Target, a bacterial DUF1488 domain-containing protein: MSQFIGAFEVTSKLTGQTYPCRFSHMWNGIATRHADTIDTKFFVDGQALVVGLAHTAFVKFREKTGRDLTDREASFVAAEYLRERLEEADVRPLYDVAHNDVLRLITQVGIK

Starting design, an 83-residue minibinder: PDLEELQDELNSKYFKLFLVFYDYYVKVKASGNETKAFKEYYQKYKDHTLRLEAVYETDDKELFIKRIKENDELMVELKKLIQ

The two are predicted to dock like this:
């Protein structure tokens, strides 16, 4: 059984379109595009999209809680952002999720 | 192990490598002390990350096994580097 978010669907509030989504994997944005991010890849209706999470938010979470986010938890945070964008029909090849949005989303998906 | 299990294993092991490397990377950048050993390791880490991206475009189980082994070796090397 996959330990990550896996497959899910999003229906746009604006258009009524349904987007089949699945998570693929994640990597260090510093190494590939010089971004201080944890990058995650999703396939949305068969097209690869990247959701980049500001790494400073992960550091802040560790400072506040004394533990690191897990890879599973990171995938759920990224998926929640993607869901919000697709509900608004905002489809892009790359989303850069800023520090404060990552922290908000950590709380929103129930991570403590 | 099936392909999904290998994909998940590589992702999880890479994420752990990433967390350990990032803490070290930040310290090196803050101190400005980029030793030859650090620079050599960082290049290996970047190459590994690019090869990881490429392997996820395949269904080649043997290649995933190889990438996992290389990830394990990079973690061992990293731990020696940071003591």
């Amino acid at each position: 059984m996959s330990q990550f978010i896996g497959a899910f669907e999003v229906t746009s509030k604006l258009t009524g379109q349904t987007y089949p989504c699945r998570f693929s994997h994640m990597w260090n944005g510093i190494a590939t595009r010089h971004a201080d991010t944890i990058d995650t890849k999703f396939f949305v209706d068969g097209q690869a999209l990247v959701v980049g999470l500001a790494h400073t938010a992960f550091v802040k979470f560790r400072e506040k809680t004394g533990r690191d986010l897990t890879d599973r938890e990171a995938s759920f945070v990224a998926a929640e952002y993607l869901r919000e964008r697709l509900e608004e029909a905002d489809v892009r090849p790359l989303y850069d999720v800023a520090h404060n949005d990552v922290l908000r989303l950590i709380t929103q998906v129930g991570i403590k | 192990p099936d392909l999904e299990e290998l994909q998940d294993e590589l992702n999880s092991k890479y994420f752990k490598l990433f967390l350990v490397f990032y803490d070290y990377y930040v310290k090196v950048k803050a101190s400005g002390n980029e030793t030859k050993a650090f620079k050599e390791y960082y290049q290996k880490y970047k190459d590994h990350t690019l090869r990881l991206e490429a392997v996820y475009e395949t269904d080649d189980k043997e290649l995933f096994i190889k990438r996992i082994k290389e990830n394990d070796e990079l973690m061992v090397e990293l731990k020696k580097l940071i003591q």

The binder laid two helices across the site. Its first helix ran from target F4, over the strand residues M26, W27, N28 and I38, to a region of helices and loops bearing H55, R62, D68, T70 and D71. Its second helix covered target I30 and A31, both helical, and continued along the strand residues W27, H25 and K41. All structures and binding outcomes here came from computation, and none was measured.

## Mutant 1: L19I

Relative to the starting design, our first baseline, L19I did essentially nothing to predicted binding. On the binder's first helix, L19 had rested against D68 in a target loop. Isoleucine, which branches closer to the backbone, only grazed target H55, R62 and D68. That the looser fit was tolerated suggested the original contact contributed little. L19 stayed.

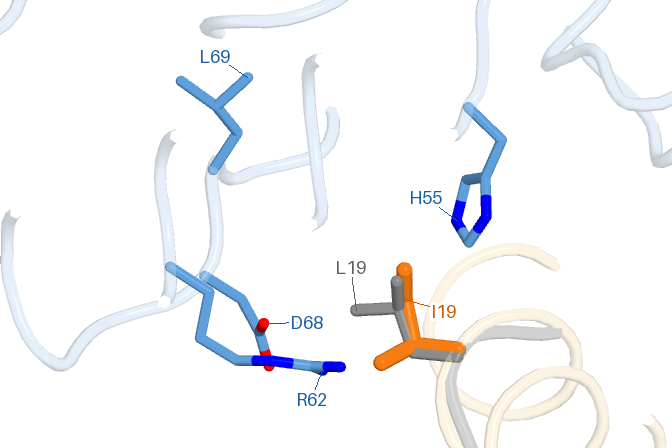
L19I is shown near target H55, R62 and D68, with the old side chain in gray, the new one in orange and target residues in blue. In every panel, a dashed line is a polar contact in that particular model; the description keeps to bonds found in a majority of the models.

## Mutant 2: N11H

Compared with the baseline, the binder carrying N11H showed a loss of predicted affinity. N11, on the first helix, had touched target F4 and hydrogen-bonded to the backbone of target M26. Histidine kept both interactions and added contacts with target H25, M26 and D71, including a hydrogen bond to D71. The contacts did not explain the loss, although a rigid ring may have been awkward to accommodate beside the strand.

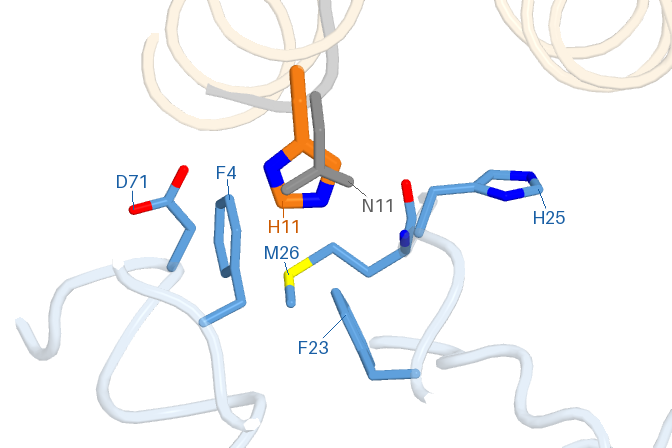
N11H is shown with target F4, H25, M26 and D71.

## Mutant 3: D23Y

With D23Y applied, binding was predicted to fall sharply. The aspartate, on the binder's first helix, had formed a salt bridge with target R62. The tyrosine could not be placed reliably, so its contacts were unknown. Removing a negative charge opposite the arginine was a plausible cause, and D23 was retained.

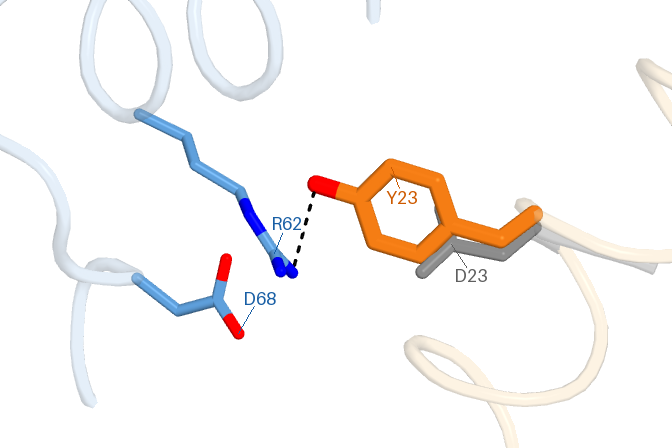
D23Y is shown with target R62 and D68.

## Mutant 4: D23W

What D23W did to modelled binding was weaken it relative to the baseline. Tryptophan lay against target V59 and R62 but could not replace the salt bridge. Elsewhere, binder Y22 lost its contact with target I30, and binder Y45 lost its contact with target A31. Both aromatic replacements had now fared worse, suggesting that this spot preferred a small, charged partner to a broad ring.

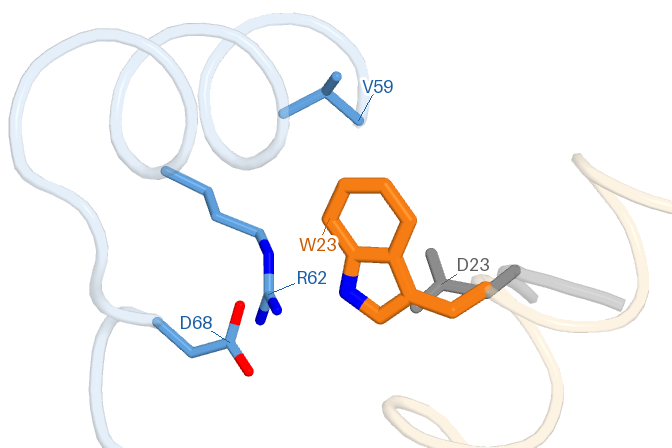
D23W is shown with target V59, R62 and D68.

## Mutant 5: N11S

Against the baseline, the N11S mutant lost computed affinity. Serine gave up both the contact with target F4 and the hydrogen bond to the M26 backbone, and merely brushed target D71. It was probably too short to reach the strand, so N11 remained.

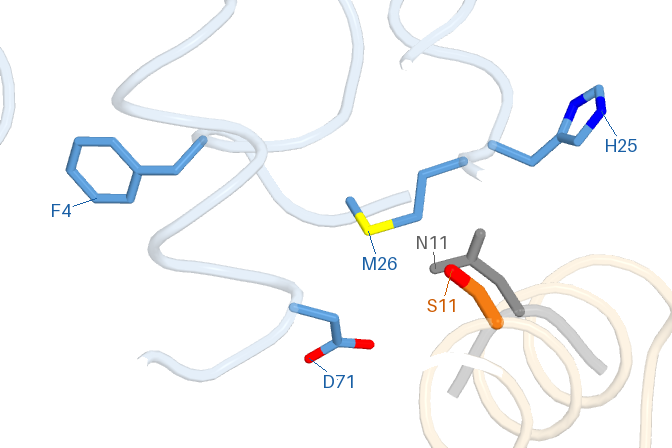
N11S is shown with target F4, M26 and D71.

## Mutant 6: Y42F

With Y42F in place, predicted binding was enhanced. On the binder's second helix, both the old and the new ring leaned on target I30, so the contacts offered no direct explanation. The only chemical difference was the hydroxyl, which may have been costly to shield from water beside an aliphatic side chain. This mutant became the baseline.

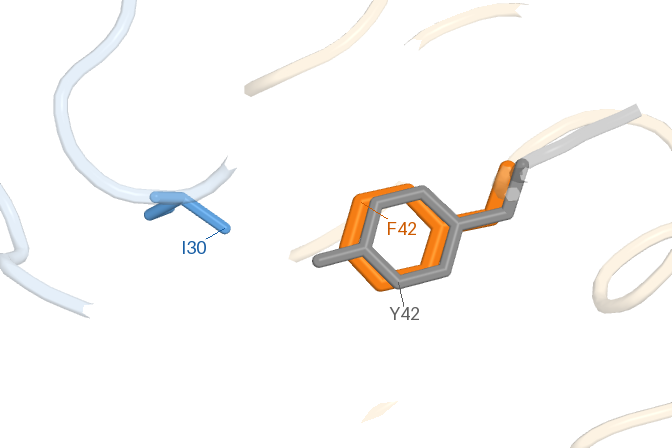
Y42F is shown beside target I30.

## Mutant 7: F42W

F42W made essentially no difference to modelled binding relative to the new baseline. The larger ring kept the contact with target I30 and extended to A31, while binder S12 gained a hydrogen bond to target Q3. Phenylalanine apparently already covered the useful part of this nonpolar patch, and it was kept.

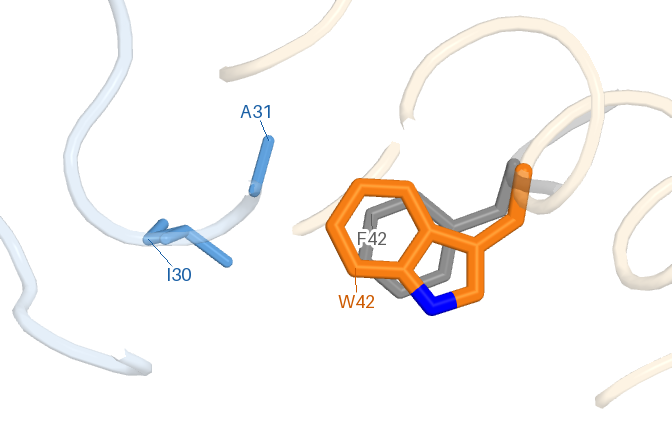
F42W is shown with target I30 and A31.

## Mutant 8: N11Q

Compared with the baseline, the binder carrying N11Q gained predicted affinity. In that baseline, N11 touched target H25 and hydrogen-bonded to the M26 backbone. Glutamine preserved the bond while fitting against target F4, H25 and M26, although binder F15 lost contact with target A74. Its extra methylene probably let the amide reach the strand comfortably, with length that serine lacked and flexibility that histidine lacked. Q11 was carried forward with F42.

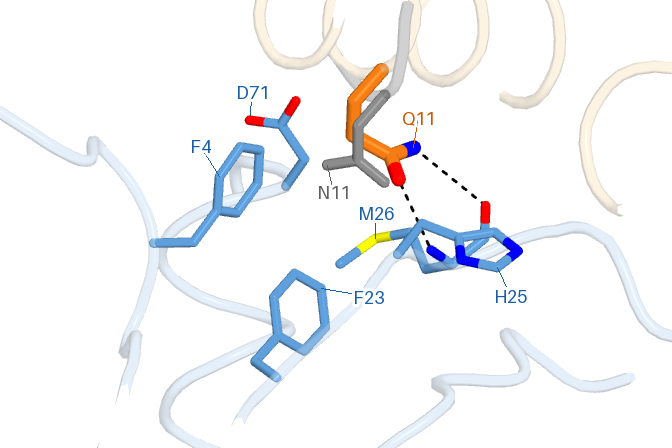
N11Q is shown with target F4, H25 and M26.

## Mutant 9: Y45M

With Y45M applied, binding was expected to hold steady. Y45, on the second helix, had hydrogen-bonded to target N28 and sat against N28 and A31, whereas methionine only skimmed the pair. Meanwhile, hydrogen bonds appeared from the binder's S12 backbone to target D71 and from binder Y14 to target N28, and binder Y22 met target V59. These gains may have offset the local loss. The baseline kept Y45.

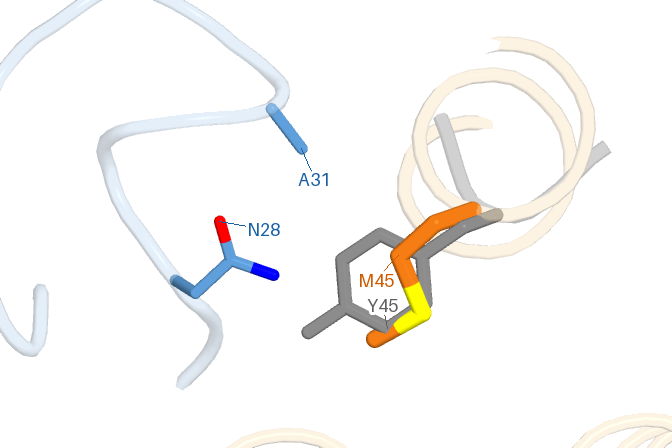
Y45M is shown with target N28 and A31.

## Mutant 10: K46Y

The effect of K46Y was a large drop in predicted binding from the baseline. Lysine and tyrosine both contacted target A31 from the second helix. Binder F18 lost its contact with target W27, but binder D8 gained one with target F4, and binder S12 formed hydrogen bonds to target D71 and R72. These shifts did not account for so large a drop. Either the lysine's charge or its flexibility may have mattered, and K46 stayed.

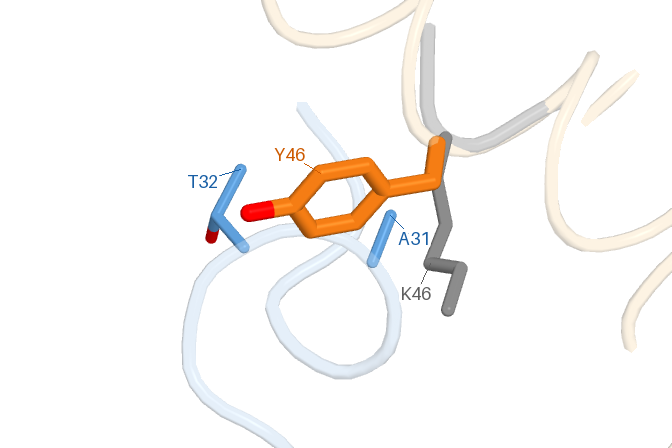
K46Y is shown with target A31 and T32.

## Mutant 11: F15W

The binder carrying F15W showed higher computed affinity than the baseline. From the first helix, F15 had nestled among target M26, I38, T70 and D71. Tryptophan kept those neighbours, reached target F58 and A74, and hydrogen-bonded to the backbone of target L69. Binder D8 also picked up a contact with target F4. The indole seemed to suit this pocket by filling more nonpolar space and offering the loop an NH donor, which phenylalanine lacks. W15 joined the baseline.

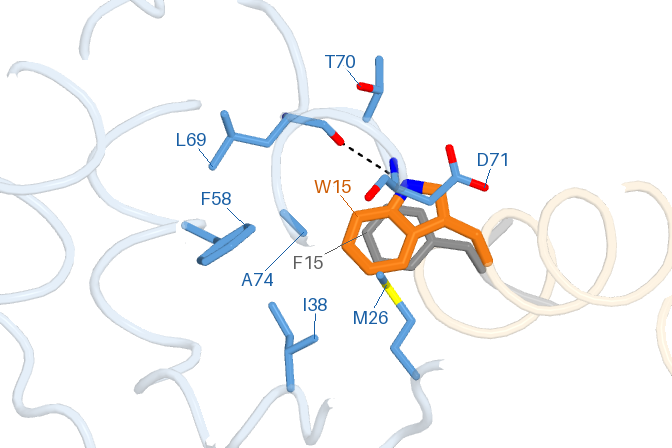
F15W is shown among target M26, I38, F58, L69, T70, D71 and A74.

## Mutant 12: E53I

With E53I applied, modelled binding strengthened. The glutamate, on the second helix, had made a salt bridge with target K41, while isoleucine settled against the rings of target H25 and W27. Binder S12 gained a hydrogen bond to target R72, and binder W15 and L52 lost contact with target A74 and H25, respectively. The salt bridge may not have repaid the cost of holding a carboxylate near those rings. I53 was carried forward.

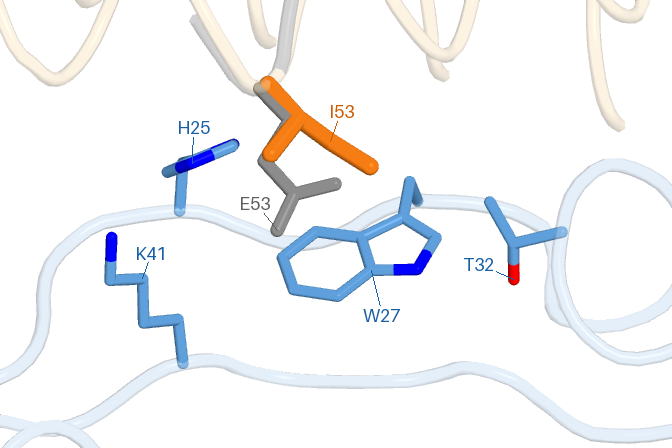
E53I is shown with target H25, W27 and K41.

## Mutant 13: W15N

What W15N did to predicted binding was cut it far below the baseline. Asparagine touched target M26 and D71 and hydrogen-bonded to D71, but gave up target I38, F58 and T70 and the bond to the L69 backbone. Binder D8, S12 and I53 also lost their respective interactions with target F4, R72 and H25. A new polar bond apparently could not make up for vacating the pocket, and W15 remained.

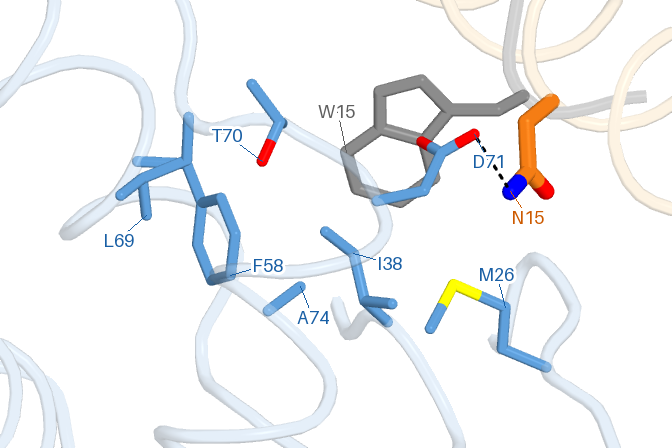
W15N is shown among target M26, I38, F58, L69, T70 and D71.

## Mutant 14: I53L

Compared with the baseline, the I53L mutant showed no appreciable change in predicted affinity. Leucine stayed against target W27 but no longer met H25. The exact branching of the side chain seemed unimportant here, and I53 was kept.

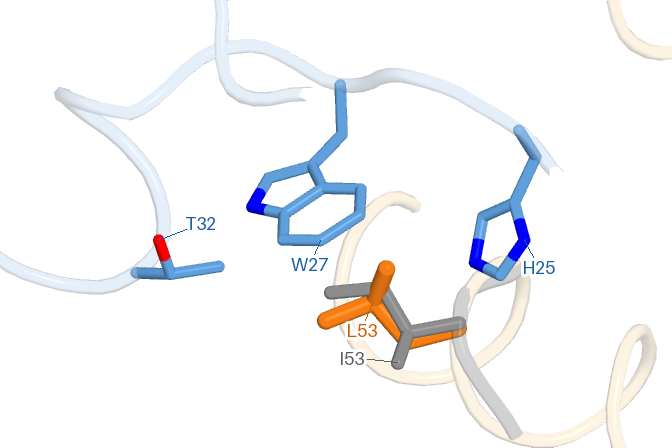
I53L is shown with target H25 and W27.

## Mutant 15: Y56F

With Y56F in place, computed binding was maintained. Either ring lay against target H25 from the second helix, although binder I53 lost its own contact with H25 in the mutant. The hydroxyl appeared neither to help nor to hinder, unlike the one at binder position 42. Y56 stayed.

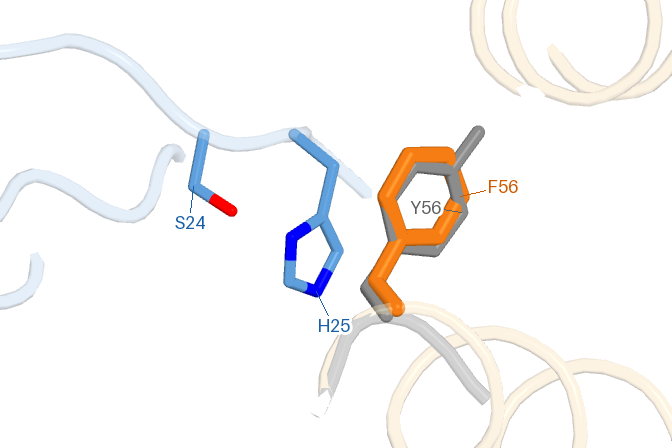
Y56F is shown with target S24 and H25.

## Mutant 16: I53N

Relative to the baseline, I53N left predicted binding about where it was. Asparagine kept the contact with target W27 and replaced isoleucine's packing against H25 with a hydrogen bond, while binder S12 lost its bond to target R72. Since a neutral polar residue did about as well as isoleucine and leucine, the gain from E53I probably owed more to removing the charge than to adding hydrophobic surface. The baseline was unchanged.

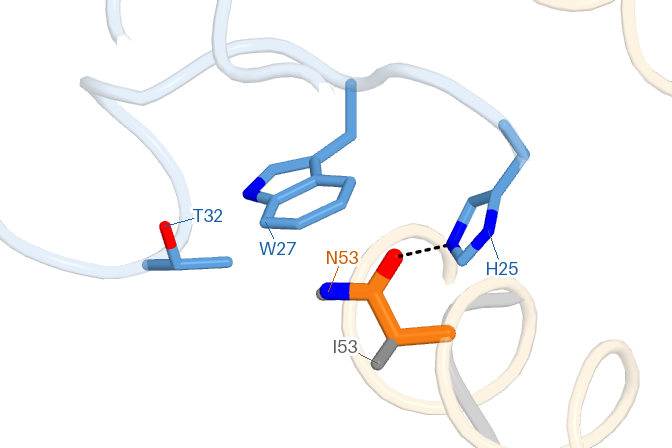
I53N is shown with target H25 and W27.

## The resulting design

The best design carried N11Q, F15W, Y42F and E53I. It was predicted to bind far better than the start, and its interface was modelled with confidence.

Final sequence: PDLEELQDELQSKYWKLFLVFYDYYVKVKASGNETKAFKEYFQKYKDHTLRLIAVYETDDKELFIKRIKENDELMVELKKLIQ

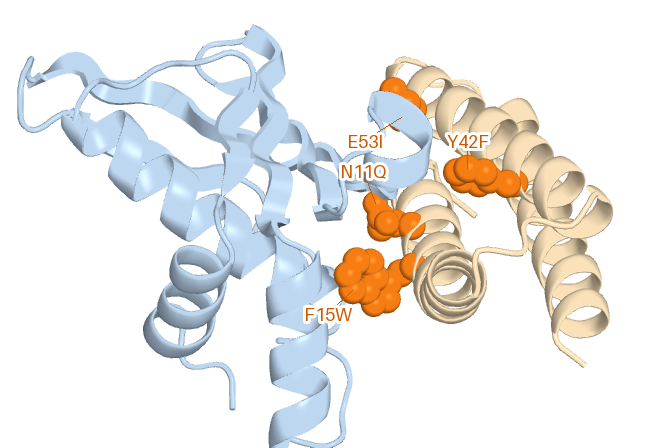
The whole final complex is shown with the target in pale blue, the binder in pale orange and the side chains that differ from the start as orange spheres.

## What this target wants

On the binder's first helix, the predictions favored tryptophan at position 15, filling the pocket formed by target M26, I38 and F58 and bonding to the L69 backbone. They favored glutamine at position 11, reaching the backbone of target M26, and aspartate at position 23, opposite target R62. Binder Y14, F18 and Y22 supplied further aromatic contacts around target W27, N28, D36 and H55, but were never varied, so their importance was untested.

On the second helix, the predictions favored phenylalanine or tryptophan at position 42 against target I30, lysine over tyrosine at position 46, and an uncharged residue at position 53 beside target W27. Binder positions 45 and 56, like 19 on the first helix, each tolerated the one replacement tried.

The changes to avoid, by these predictions, were a small polar residue at 15, serine or histidine at 11, bulky aromatics at 23 and tyrosine at 46. Extra contacts alone were a poor guide, since several mutants gained them with no rise in predicted affinity.